Reading an antibody interface on a family 104 glycoside hydrolase

A tyrosine sits in a loop rich in glycine and proline on our target, a glycoside hydrolase family 104 protein from Betaproteobacteria. The binder is an antibody Fv. Every structure and binding outcome here is computed, not measured.

Target: MADTNVRAFLHVIRAGEGTADEDGYRRHFGGELFTDFSRHPNRAITKTLGDKQLTSTAAGAYQFLGRTWSECQAALNLPDFSPASQDLAAVFLIARRKGLEHAIAGRLEQAIAACANEWASLPGSPYGQPTKTLAQCHAVYKQHGGTYAPAASTLRRRSKQSRPTRQRWRRPRRPWNRTGFNSRRPTAAGLRERARPTLRCLATT

Starting binder: VH: EVQLVESGGGLVQPGGSLRLSCAASGYTFSDYAINWVRQAPGKGLEWMGWIKADVGRTIYADSVKGRFTFSLDTSKSTAYLQMNSLRAEDTAVYYCARYLGKRALGYWGQGTLVTVSS VL: DIQMTQSPSSLSASVGDRVTITCKASQNVFYELAWYQQKPGKAPKALIYSADELNSGVPYRFSGSGSGTDFTLTISSLQPEDFATYYCQQTFSSTDTFGQGTKVEIK

Backbone model:
């Protein structure tokens, strides 16, 4: 098992994105379901909220935008949009936000803080979406078998050198993945979208 | 309409302290972080950090850690910037700013000038 | 953390010119880049978010491109109101950073 704490953290993200149910891996922005796991649906869906319209290609358990999915797929050489591929891509996004070490160690609140810029439903996200509470995130985390790092008084304080920036070590070993993040990769979408759906955050039950 | 209004700028001696305010209106205050950005005369923009009301999360730029503190009064929809041990290089226009809902700072106050001079 | 370097620091151009400003990140910021315009005495104005998405109300002569570490702002035909200072900003890291700015002056 790659990591029990990482899997529990993935469930925290899914709860915030409104995809915690068994159909969550096949959910579009706005709630409709797709059936084909061979690829990201890359379907722009517009929803009207009051006097605003929101358009997004977000899909799956972690509400990947089409352009974000393309980056994950290229970096990891993912064969499809299956639940297994979606989980791997979510872990990749956690790692690029420097949250993976925290998630592995059971430092849930630090993992949440690191990833709040990736998933807007996480507590402390700055972008203007309602968020889950920390209490809600802890409840989900424990429900899915998450454990916590030892108390700070039992951990020796480590120097800054003990956490080298080698965490940006590239998971894929395909050199063009780095060039794929350069200026040669136009976004797949001229779509104006949030990285994360906003409406599912309001369903905080 | 979204509005941000800074206040509290002025002249202060080196080593002094000053508290700036950012009064926000026209939106749900706890949904967005309040960013602080400063600009020294004739210089570029310097992001200083932000604070968000939901969990009190703060992020500071390295250049301001230790001397400057962000805080909030959510009942007044107001963010504060406490500046201590001021130096001449802290002379700047100080802006507060909020994200659009997209990943750009689209709402800015008018700025308030802080001059640190003996 | 992430340093943003703009080029050039300043340029002189005439009305109607095509203007290109570049921004280089010290590490991968993916598509998380915004562009701002600032006129003297005014707060900055957001032009572009997510590298290439035009903010509402911004004229179509402005466009953004790039990903990863190399980004470009283009003004296809410079207008008199476009003489200003332009800043890039990465928004990928929890600690945002601006480029040092590019001043566009009338020739």
């Amino acid at each position: 098992m790659a990591d029990t704490n990482v899997r529990a953290f993935l469930h925290v993200i899914r709860a915030g994105e409104g995809t915690a149910d068994e159909d969550g891996y096949r959910r579009h922005f706005g709630g409709e379901l797709f059936t084909d796991f061979s690829r990201h649906p890359n379907r722009a869906i517009t929803k009207t909220l009051g006097d605003k319209q929101l358009t997004s290609t977000a899909a799956g358990a972690y509400q990947f935008l089409g352009r974000t999915w393309s980056e994950c797929q290229a970096a990891l050489n993912l064969p499809d949009f299956s639940p297994a591929s979606q989980d791997l891509a979510a872990v990749f996004l956690i790692a690029r936000r420097k949250g993976l070490e925290h998630a592995i160690a059971g430092r849930l609140e630090q993992a949440i803080a690191a990833c709040a810029n990736e998933w807007a439903s996480l507590p402390g996200s700055p972008y203007g979406q309602p968020t889950k509470t920390l209490a809600q995130c802890h409840a989900v985390y424990k429900q899915h078998g998450g454990t916590y790092a030892p108390a700070a008084s039992t951990l020796r304080r480590r120097s800054k050198q003990s956490r080298p920036t080698r965490q940006r070590w590239r998971r894929p070993r395909r050199p063009w993945n780095r060039t794929g993040f350069n200026s040669r990769r136009p976004t797949a979408a001229g779509l104006r979208e949030r990285a994360r759906p906003t409406l599912r955050c309001l369903a905080t039950t | 309409e979204v509005q941000l209004v800074e206040s509290g700028g002025g002249l202060v001696q080196p080593g002094g302290s000053l508290r700036l305010s950012c009064a926000a209106s026209g939106y749900t205050f706890s949904d967005y972080a309040i960013n602080w950005v400063r600009q020294a005369p004739g210089k570029g923009l310097e992001w200083m950090g932000w604070i968000k009301a939901d969990v009190g999360r703060t992020i500071y730029a390295d250049s301001v850690k230790g001397r400057f503190t962000f805080s909030l009064d959510t009942s007044k929809s107001t963010a504060y910037l406490q500046m201590n041990s001021l130096r001449a290089e802290d002379t700047a226009v100080y802006y507060c700013a909020r994200y659009l809902g997209k990943r750009a700072l689209g709402y800015w106050g008018q700025g308030t000038l802080v001059t640190v001079s003996s | 953390d992430i340093q943003m370097t703009q080029s050039p620091s300043s340029l002189s151009a005439s009305v109607g010119d095509r203007v290109t400003i570049t921004c280089k990140a010290s590490q991968n910021v993916f598509y998380e880049l915004a562009w701002y315009q600032q006129k003297p005495g005014k707060a900055p104005k957001a032009l572009i978010y997510s590298a290439d998405e035009l903010n509402s109300g911004v004229p179509y002569r402005f466009s953004g491109s790039g990903s990863g570490t190399d980004f470009t702002l283009t003004i296809s035909s410079l207008q008199p109101e476009d003489f200003a200072t332009y800043y890039c900003q990465q928004t990928f890291s929890s600690t945002d950073t601006f480029g040092q700015g590019t001043k566009v002056e009338i020739k």

H: and L: mark the heavy and light chains, and unprefixed residues are the target's. Numbering runs sequentially along each chain.

That tyrosine is Y127. The heavy chain's binding loops (CDRs) surround its loop, while the light chain meets helical R67, E71, R96 and R97. Each trial makes swaps in the incumbent, the best design so far, and is judged against it.

Does H:L100F/L:S50R improve or worsen predicted binding? H:L100, in CDR-H3, has no steady contact, and L:S50, in CDR-L2, hydrogen-bonds through its backbone to R67.

Prediction: It improves it, and becomes the incumbent. H:F100 lies against K52 and L54, while L:R50 keeps the backbone bond and reaches L65. Both larger side chains find new surface, so either could be responsible.

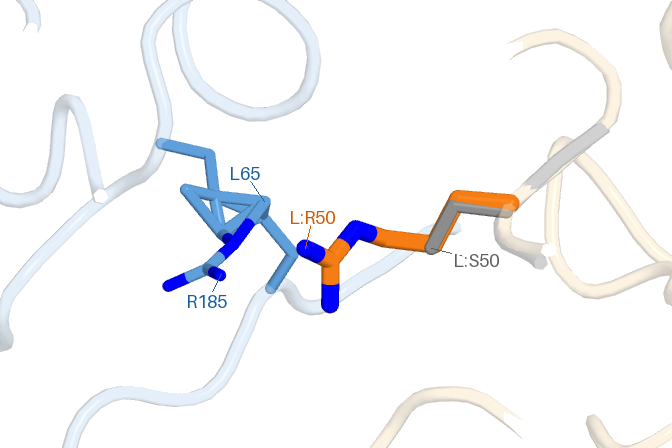
L:S50R near L65 and R185, with the old binder overlaid on the new pose: old side chain gray, new orange, target residues blue. These views use one predicted model apiece and draw its polar contacts as dashes; a bond that most other predictions lack is treated as absent in the text.

Does H:Y99M/H:G106D/L:F30Y leave predicted affinity intact? In CDR-H3, H:Y99 rests on Y127 and H:G106 has no steady partner. L:F30, in CDR-L1, touches R96, T187 and A188.

Prediction: No, it drops sharply. H:M99 moves to P126, H:D106 forms a salt bridge with K52, and L:Y30 meets E71 and R96. Bonds to Y127 and G128 vanish elsewhere, so a loosened hold on the loop may outweigh the new bridge.

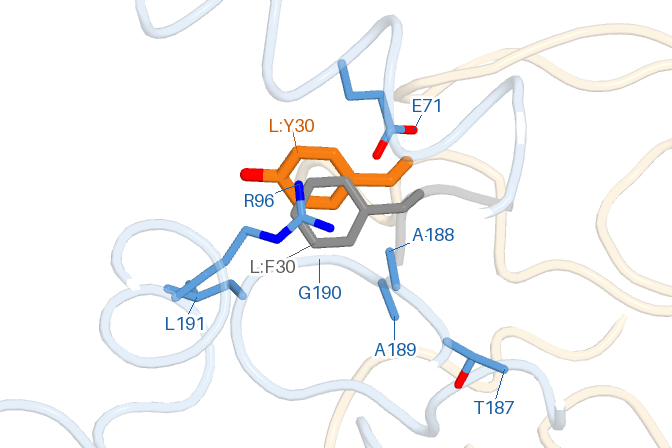
L:F30Y with E71, R96 and T187 to L191.

Would the binder be expected to bind better or worse after H:K52N/H:V55T/L:Y31D? In CDR-H2, H:K52 bonds to the S125 and G128 backbone, and H:V55 touches L134. L:Y31 lies against R67 and E71.

Prediction: Much worse, with no reliable pose. Asparagine may be too short for the lysine's bonds, and aspartate could repel E71, but neither idea can be checked.

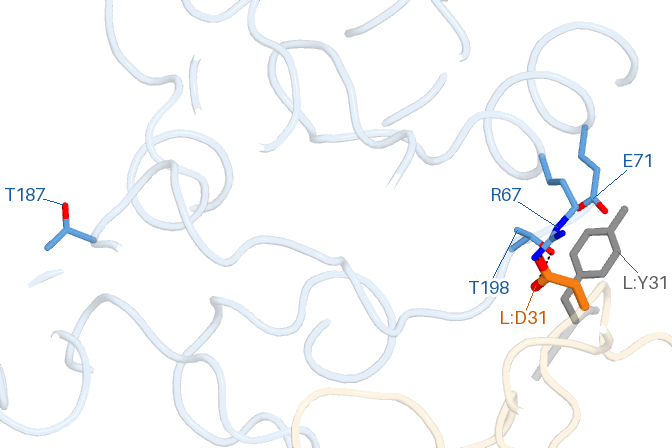
L:Y31D with R67, E71, T187 and T198.

Is H:G56D/H:R57N/H:R103K predicted to strengthen or weaken binding? In CDR-H2, H:G56 has no steady contact and H:R57 leans on A113. H:R103, in CDR-H3, bonds to the T55 backbone.

Prediction: It weakens it greatly. H:D56 finds no partner, H:N57 only grazes A113, and H:K103 reaches N117 and Y127 but sits near positive R97. The shifted pose loses the backbone bond between H:G101 and Y127, one possible cost.

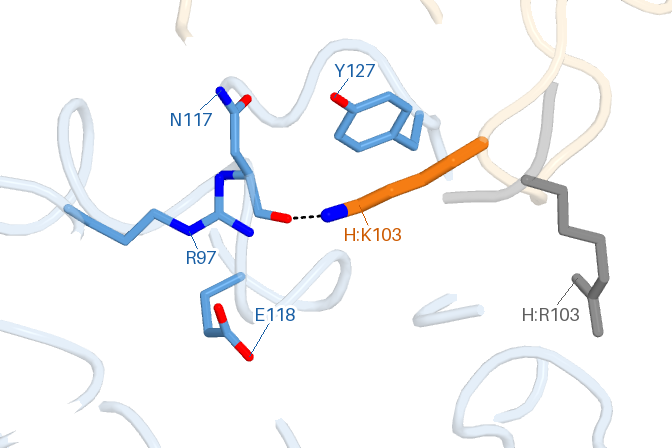
H:R103K with R97, N117, E118 and Y127, the old binder overlaid on the new pose.

True or false: H:D31E/L:Y31V/L:F92G strengthens predicted binding. H:D31, in CDR-H1, touches Q129, and L:Y31 covers R67 and E71. L:F92, in CDR-L3, lies on R97 and bonds to it through its backbone.

Prediction: False; binding gets far weaker, and no dependable pose emerges. Removing aromatic rings that cover long charged side chains is a plausible cause.

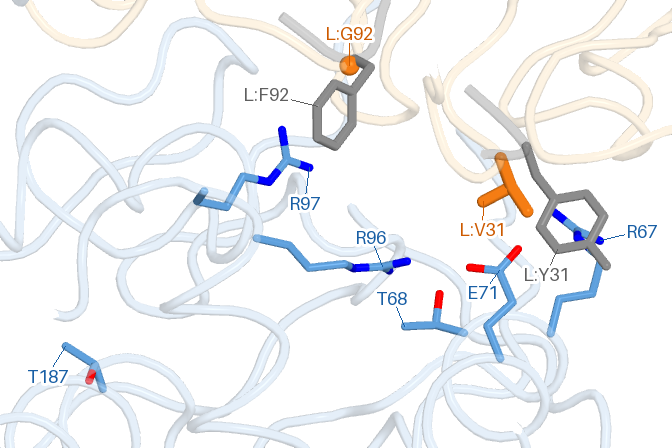
L:Y31V/L:F92G with R67, T68, E71, R96 and R97.

Does H:R57N/H:R103F/L:F30Y improve or worsen modelled binding? The outgoing residues chiefly touch A113, T55 and R96, respectively.

Prediction: It worsens it considerably. H:N57 bonds to the G124 backbone, H:F103 meets L54 and L202, and L:Y30 stays on R96. Again both arginines are gone, along with the H:G101 bond to Y127, and new hydrophobic contact apparently cannot compensate.

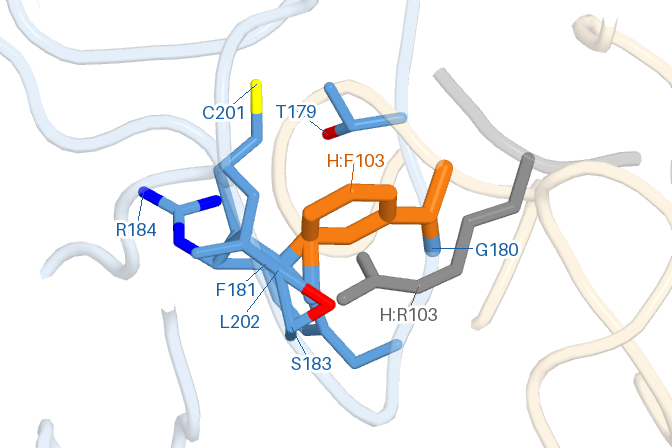
H:R103F with F181, R184, C201 and L202.

Does H:D31N/L:F30Y/L:R50S preserve predicted affinity? H:D31 touches Q129, L:F30 touches R96, T187 and A188, and L:R50 touches L65 and R67.

Prediction: No, it drops. The binder adopts a different pose, though H:N31 keeps Q129 and L:Y30 keeps R96. L:S50 still bonds to R67 but no longer reaches L65, hinting that the arginine's length is useful.

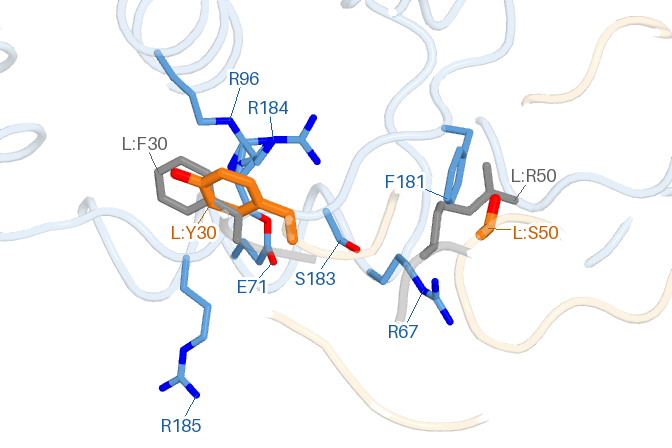
L:F30Y/L:R50S with R67, E71, R96 and R185.

Should we expect better or worse binding after H:G101S/L:Y31L/L:S93R? H:G101 has its backbone bond to Y127, L:Y31 covers R67 and E71, and L:S93, in CDR-L3, brushes N117.

Prediction: Worse. L:L31 keeps both partners, but H:S101 gives up the bond and only skims L54 and Y127. L:R93 lands near K98, where repulsion may add to the loss.

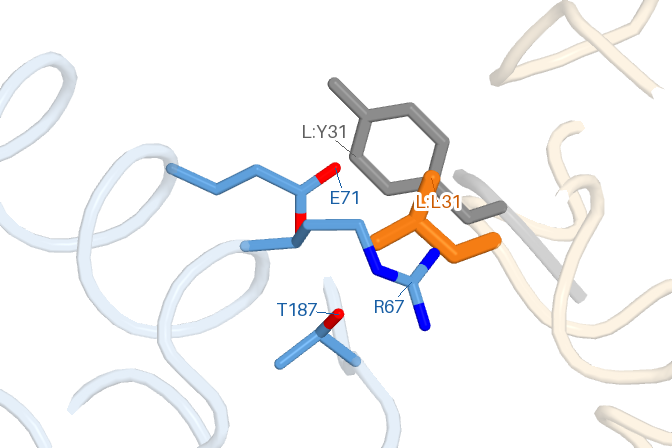
L:Y31L with R67, E71 and T187.

Is H:A33W/H:K52H/L:D52K predicted to strengthen or weaken binding? H:A33, in CDR-H1, sits against P126, H:K52 holds the loop's backbone, and L:D52, in CDR-L2, forms a salt bridge with R67.

Prediction: It weakens it severely, leaving no trustworthy pose. Tryptophan may crowd P126, histidine lacks lysine's reach, and the charge facing R67 is reversed. Any of these might suffice.

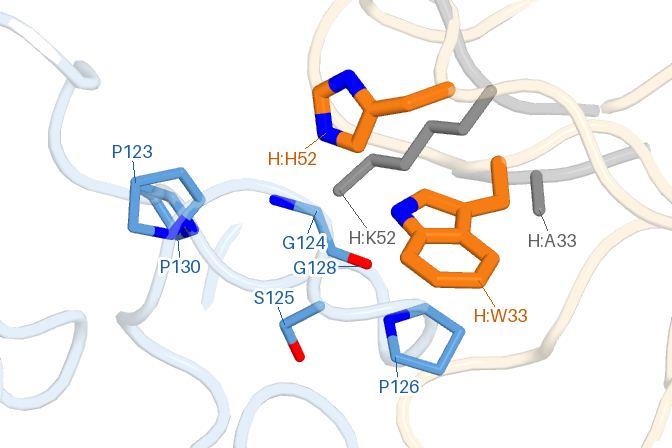
H:K52H/H:A33W with P123 to P126, G128 and P130.

True or false: H:A33G/H:R57Y/H:R98Y strengthens computed binding. H:A33 touches P126, H:R57 touches A113, and H:R98, at the base of CDR-H3, has no steady contact.

Prediction: False; it gets much weaker. In a different pose, H:G33 hardly reaches P126, H:Y57 meets W169, and H:Y98 has no partner. With both glycine and tryptophan in losing designs, alanine may be the size that suits P126.

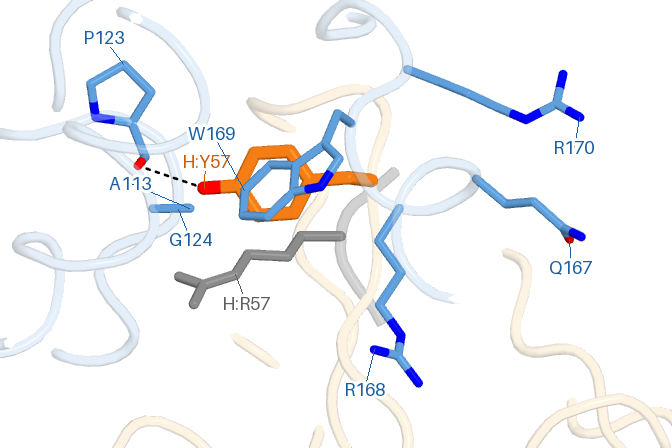
H:R57Y with A113, G124 and W169.

Does L:D52K/L:F92R improve or worsen predicted binding? L:D52 pairs with R67, and L:F92 lies on R97.

Prediction: It worsens it. L:K52 and L:R92 still touch those arginines, and the backbone bond to R97 survives. But each now sets positive charge against positive charge, the likely penalty.

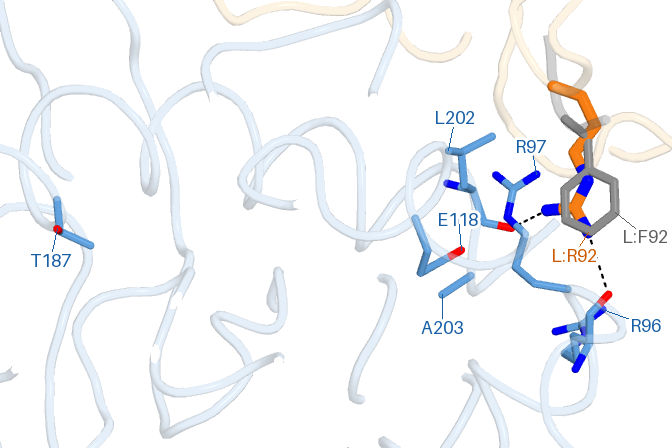
L:F92R with R96, R97 and E118.

Does H:I59D/L:F30I/L:E32I leave expected affinity intact? H:I59, in CDR-H2, has no steady contact. In CDR-L1, L:F30 rests on R96, T187 and A188, and L:E32 forms a salt bridge with R97.

Prediction: No, it falls steeply, with no convincing pose. Isoleucine supplies neither a flat ring for R96 nor a countercharge for R97, which may explain it.

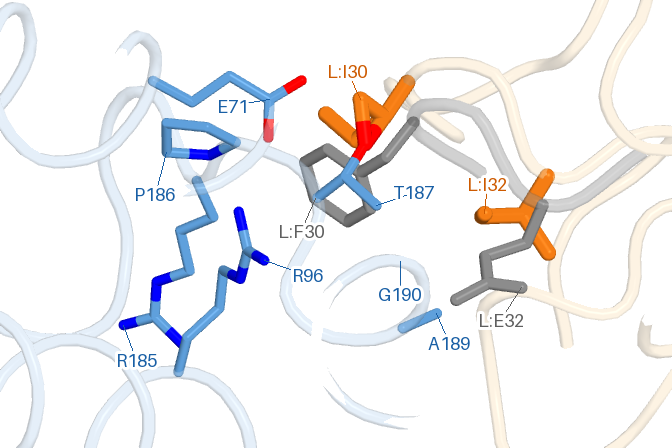
L:F30I/L:E32I with E71, R96, R185 and T187.

Would modelled binding be better or worse after H:D31N/H:G101F/L:F30Y? H:D31 touches Q129, H:G101 bonds to the Y127 backbone, and L:F30 touches R96, T187 and A188.

Prediction: Better, and this is the new incumbent. H:N31 keeps Q129, L:Y30 meets E71 and R96, and H:F101 trades the backbone bond for contact with L49 and L54. H:K102 also gains a bond to the E118 backbone. A ring against leucines may repay the lost bond where serine could not. The other two swaps earlier lost alongside L:R50S, so the credit remains uncertain.

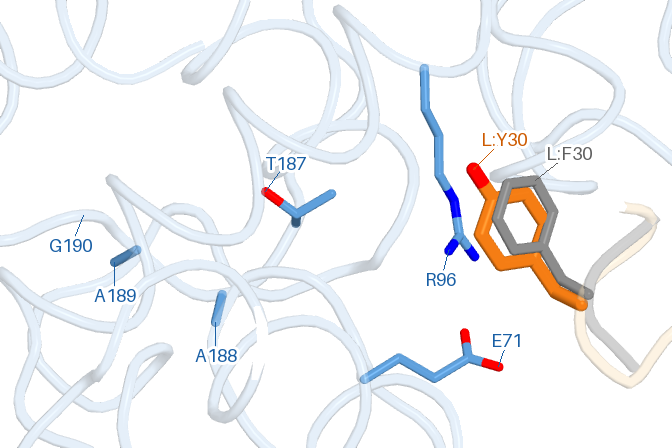
L:F30Y with E71, R96 and T187 to G190.

Is H:V55I/L:N55E/L:S94T predicted to strengthen or weaken binding? H:V55 touches L134, L:N55 in CDR-L2 has no steady contact, and L:S94 in CDR-L3 bonds to N117.

Prediction: It strengthens it, and takes over as incumbent. H:I55 spans P123, G124 and L134, and the shifted pose brings H:F101 against L199 and L202. L:E55 has no partner and L:T94 only brushes N117, so fuller hydrophobic packing is the likeliest explanation.

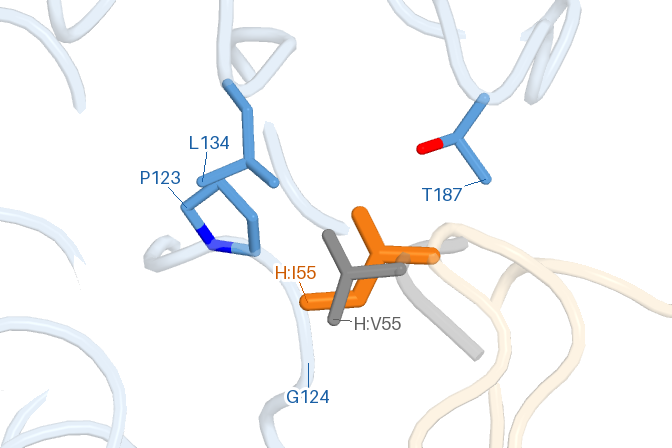
H:V55I with P123, G124 and L134, the old binder overlaid on the new pose.

True or false: H:Y32E/H:I55Q/L:F92E strengthens predicted binding. H:Y32, in CDR-H1, covers Y127 and G128, H:I55 covers P123, G124 and L134, and L:F92 covers R96 and R97.

Prediction: False; binding is far weaker. L:E92 forms salt bridges with R97 and R194, but H:E32 scarcely touches the loop and H:Q55 loses contact. H:K52 and H:D54 each lose a bond to the loop too. Charge pairing seems a poor exchange for so much packing.

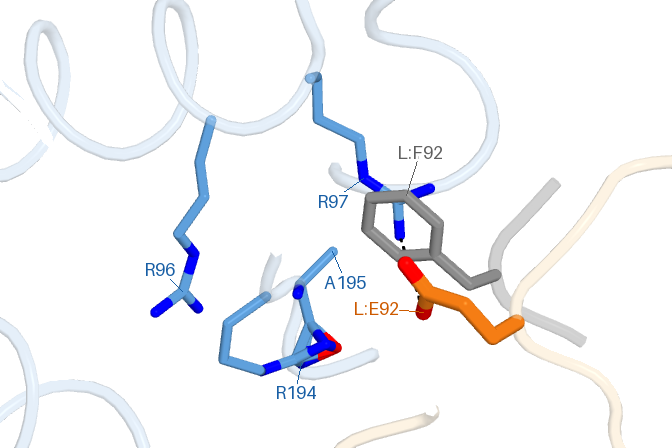
L:F92E with R96, R97 and R194.

Does H:Y32F/H:F100M/L:S93Y improve or worsen computed binding? H:Y32 lies on Y127 and G128, H:F100 on K52 and L54, and L:S93 bonds through its backbone to N117.

Prediction: It worsens it. H:F32 keeps its contacts, but H:M100 merely grazes Y127, L:Y93 disengages, and H:K102 loses its bonds to N117 and E118. Methionine, like the original leucine, misses K52 and L54, suggesting that this spot suits a ring.

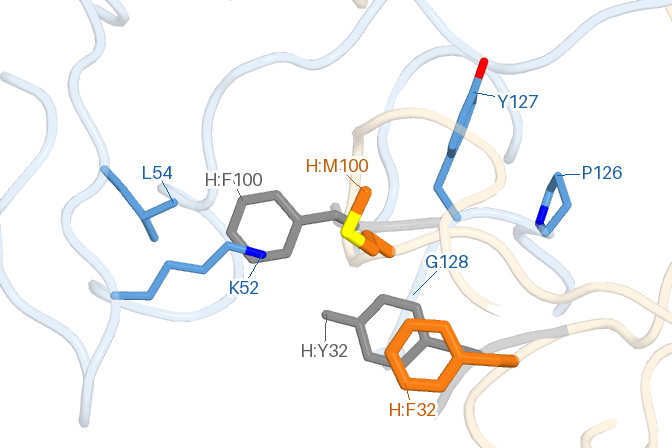
H:Y32F/H:F100M with K52, L54 and P126 to G128.

Does H:Y99V/L:F92Y keep predicted affinity intact? H:Y99 rests on Y127, and L:F92 on R96 and R97.

Prediction: No, it drops. H:V99 still touches Y127, while L:Y92 keeps R97, loses R96 and adds a backbone bond to N117. These contacts explain little, though H:K102 again loses its bonds and H:D54 leaves P130.

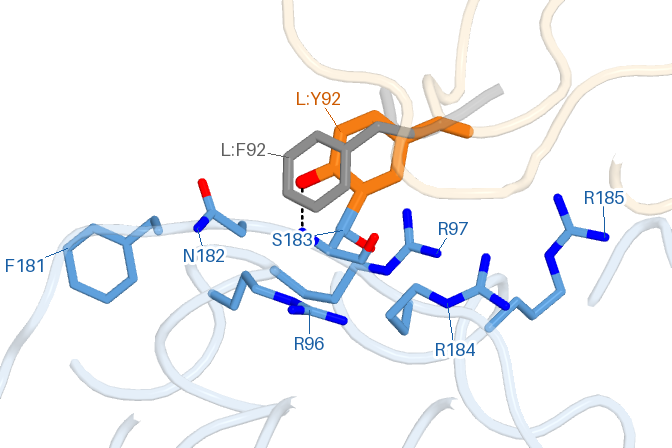
L:F92Y with R96, R97 and F181 to R185.

The best design overall carries H:D31N/H:V55I/H:L100F/H:G101F and L:F30Y/L:S50R/L:N55E/L:S94T. It is predicted to bind far better than the start, with a confidently modelled interface.

Final binder: VH: EVQLVESGGGLVQPGGSLRLSCAASGYTFSNYAINWVRQAPGKGLEWMGWIKADIGRTIYADSVKGRFTFSLDTSKSTAYLQMNSLRAEDTAVYYCARYFFKRALGYWGQGTLVTVSS VL: DIQMTQSPSSLSASVGDRVTITCKASQNVYYELAWYQQKPGKAPKALIYRADELESGVPYRFSGSGSGTDFTLTISSLQPEDFATYYCQQTFSTTDTFGQGTKVEIK

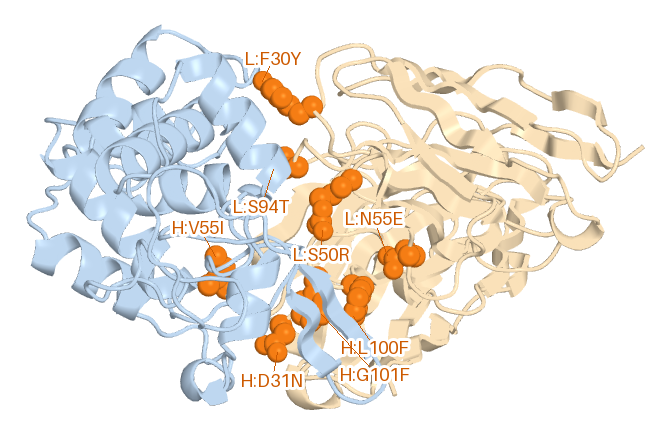
The final complex, target pale blue and binder pale orange, with side chains changed from the start as orange spheres.

What does this target want? Swaps always came in groups, so single positions are inferences. Around the Y127 loop, the predictions favor rings at H:32 and H:99, a small alanine at H:33, and H:K52, H:D54 and H:R57 bonding to the exposed backbone. They favor hydrophobic bulk nearby: isoleucine at H:55 against P123 and L134, and phenylalanines at H:100 and H:101 around L54.

On the light chain, they favor aromatics at L:30, L:31 and L:92 across the charged helices, acids at L:32 and L:52 for R97 and R67, and a long arginine at L:50 reaching L65. They disfavor new positive charge facing R67, R97 or K98, bulky replacements for L:S93, and salt bridges that come at the expense of the hold on the Y127 loop.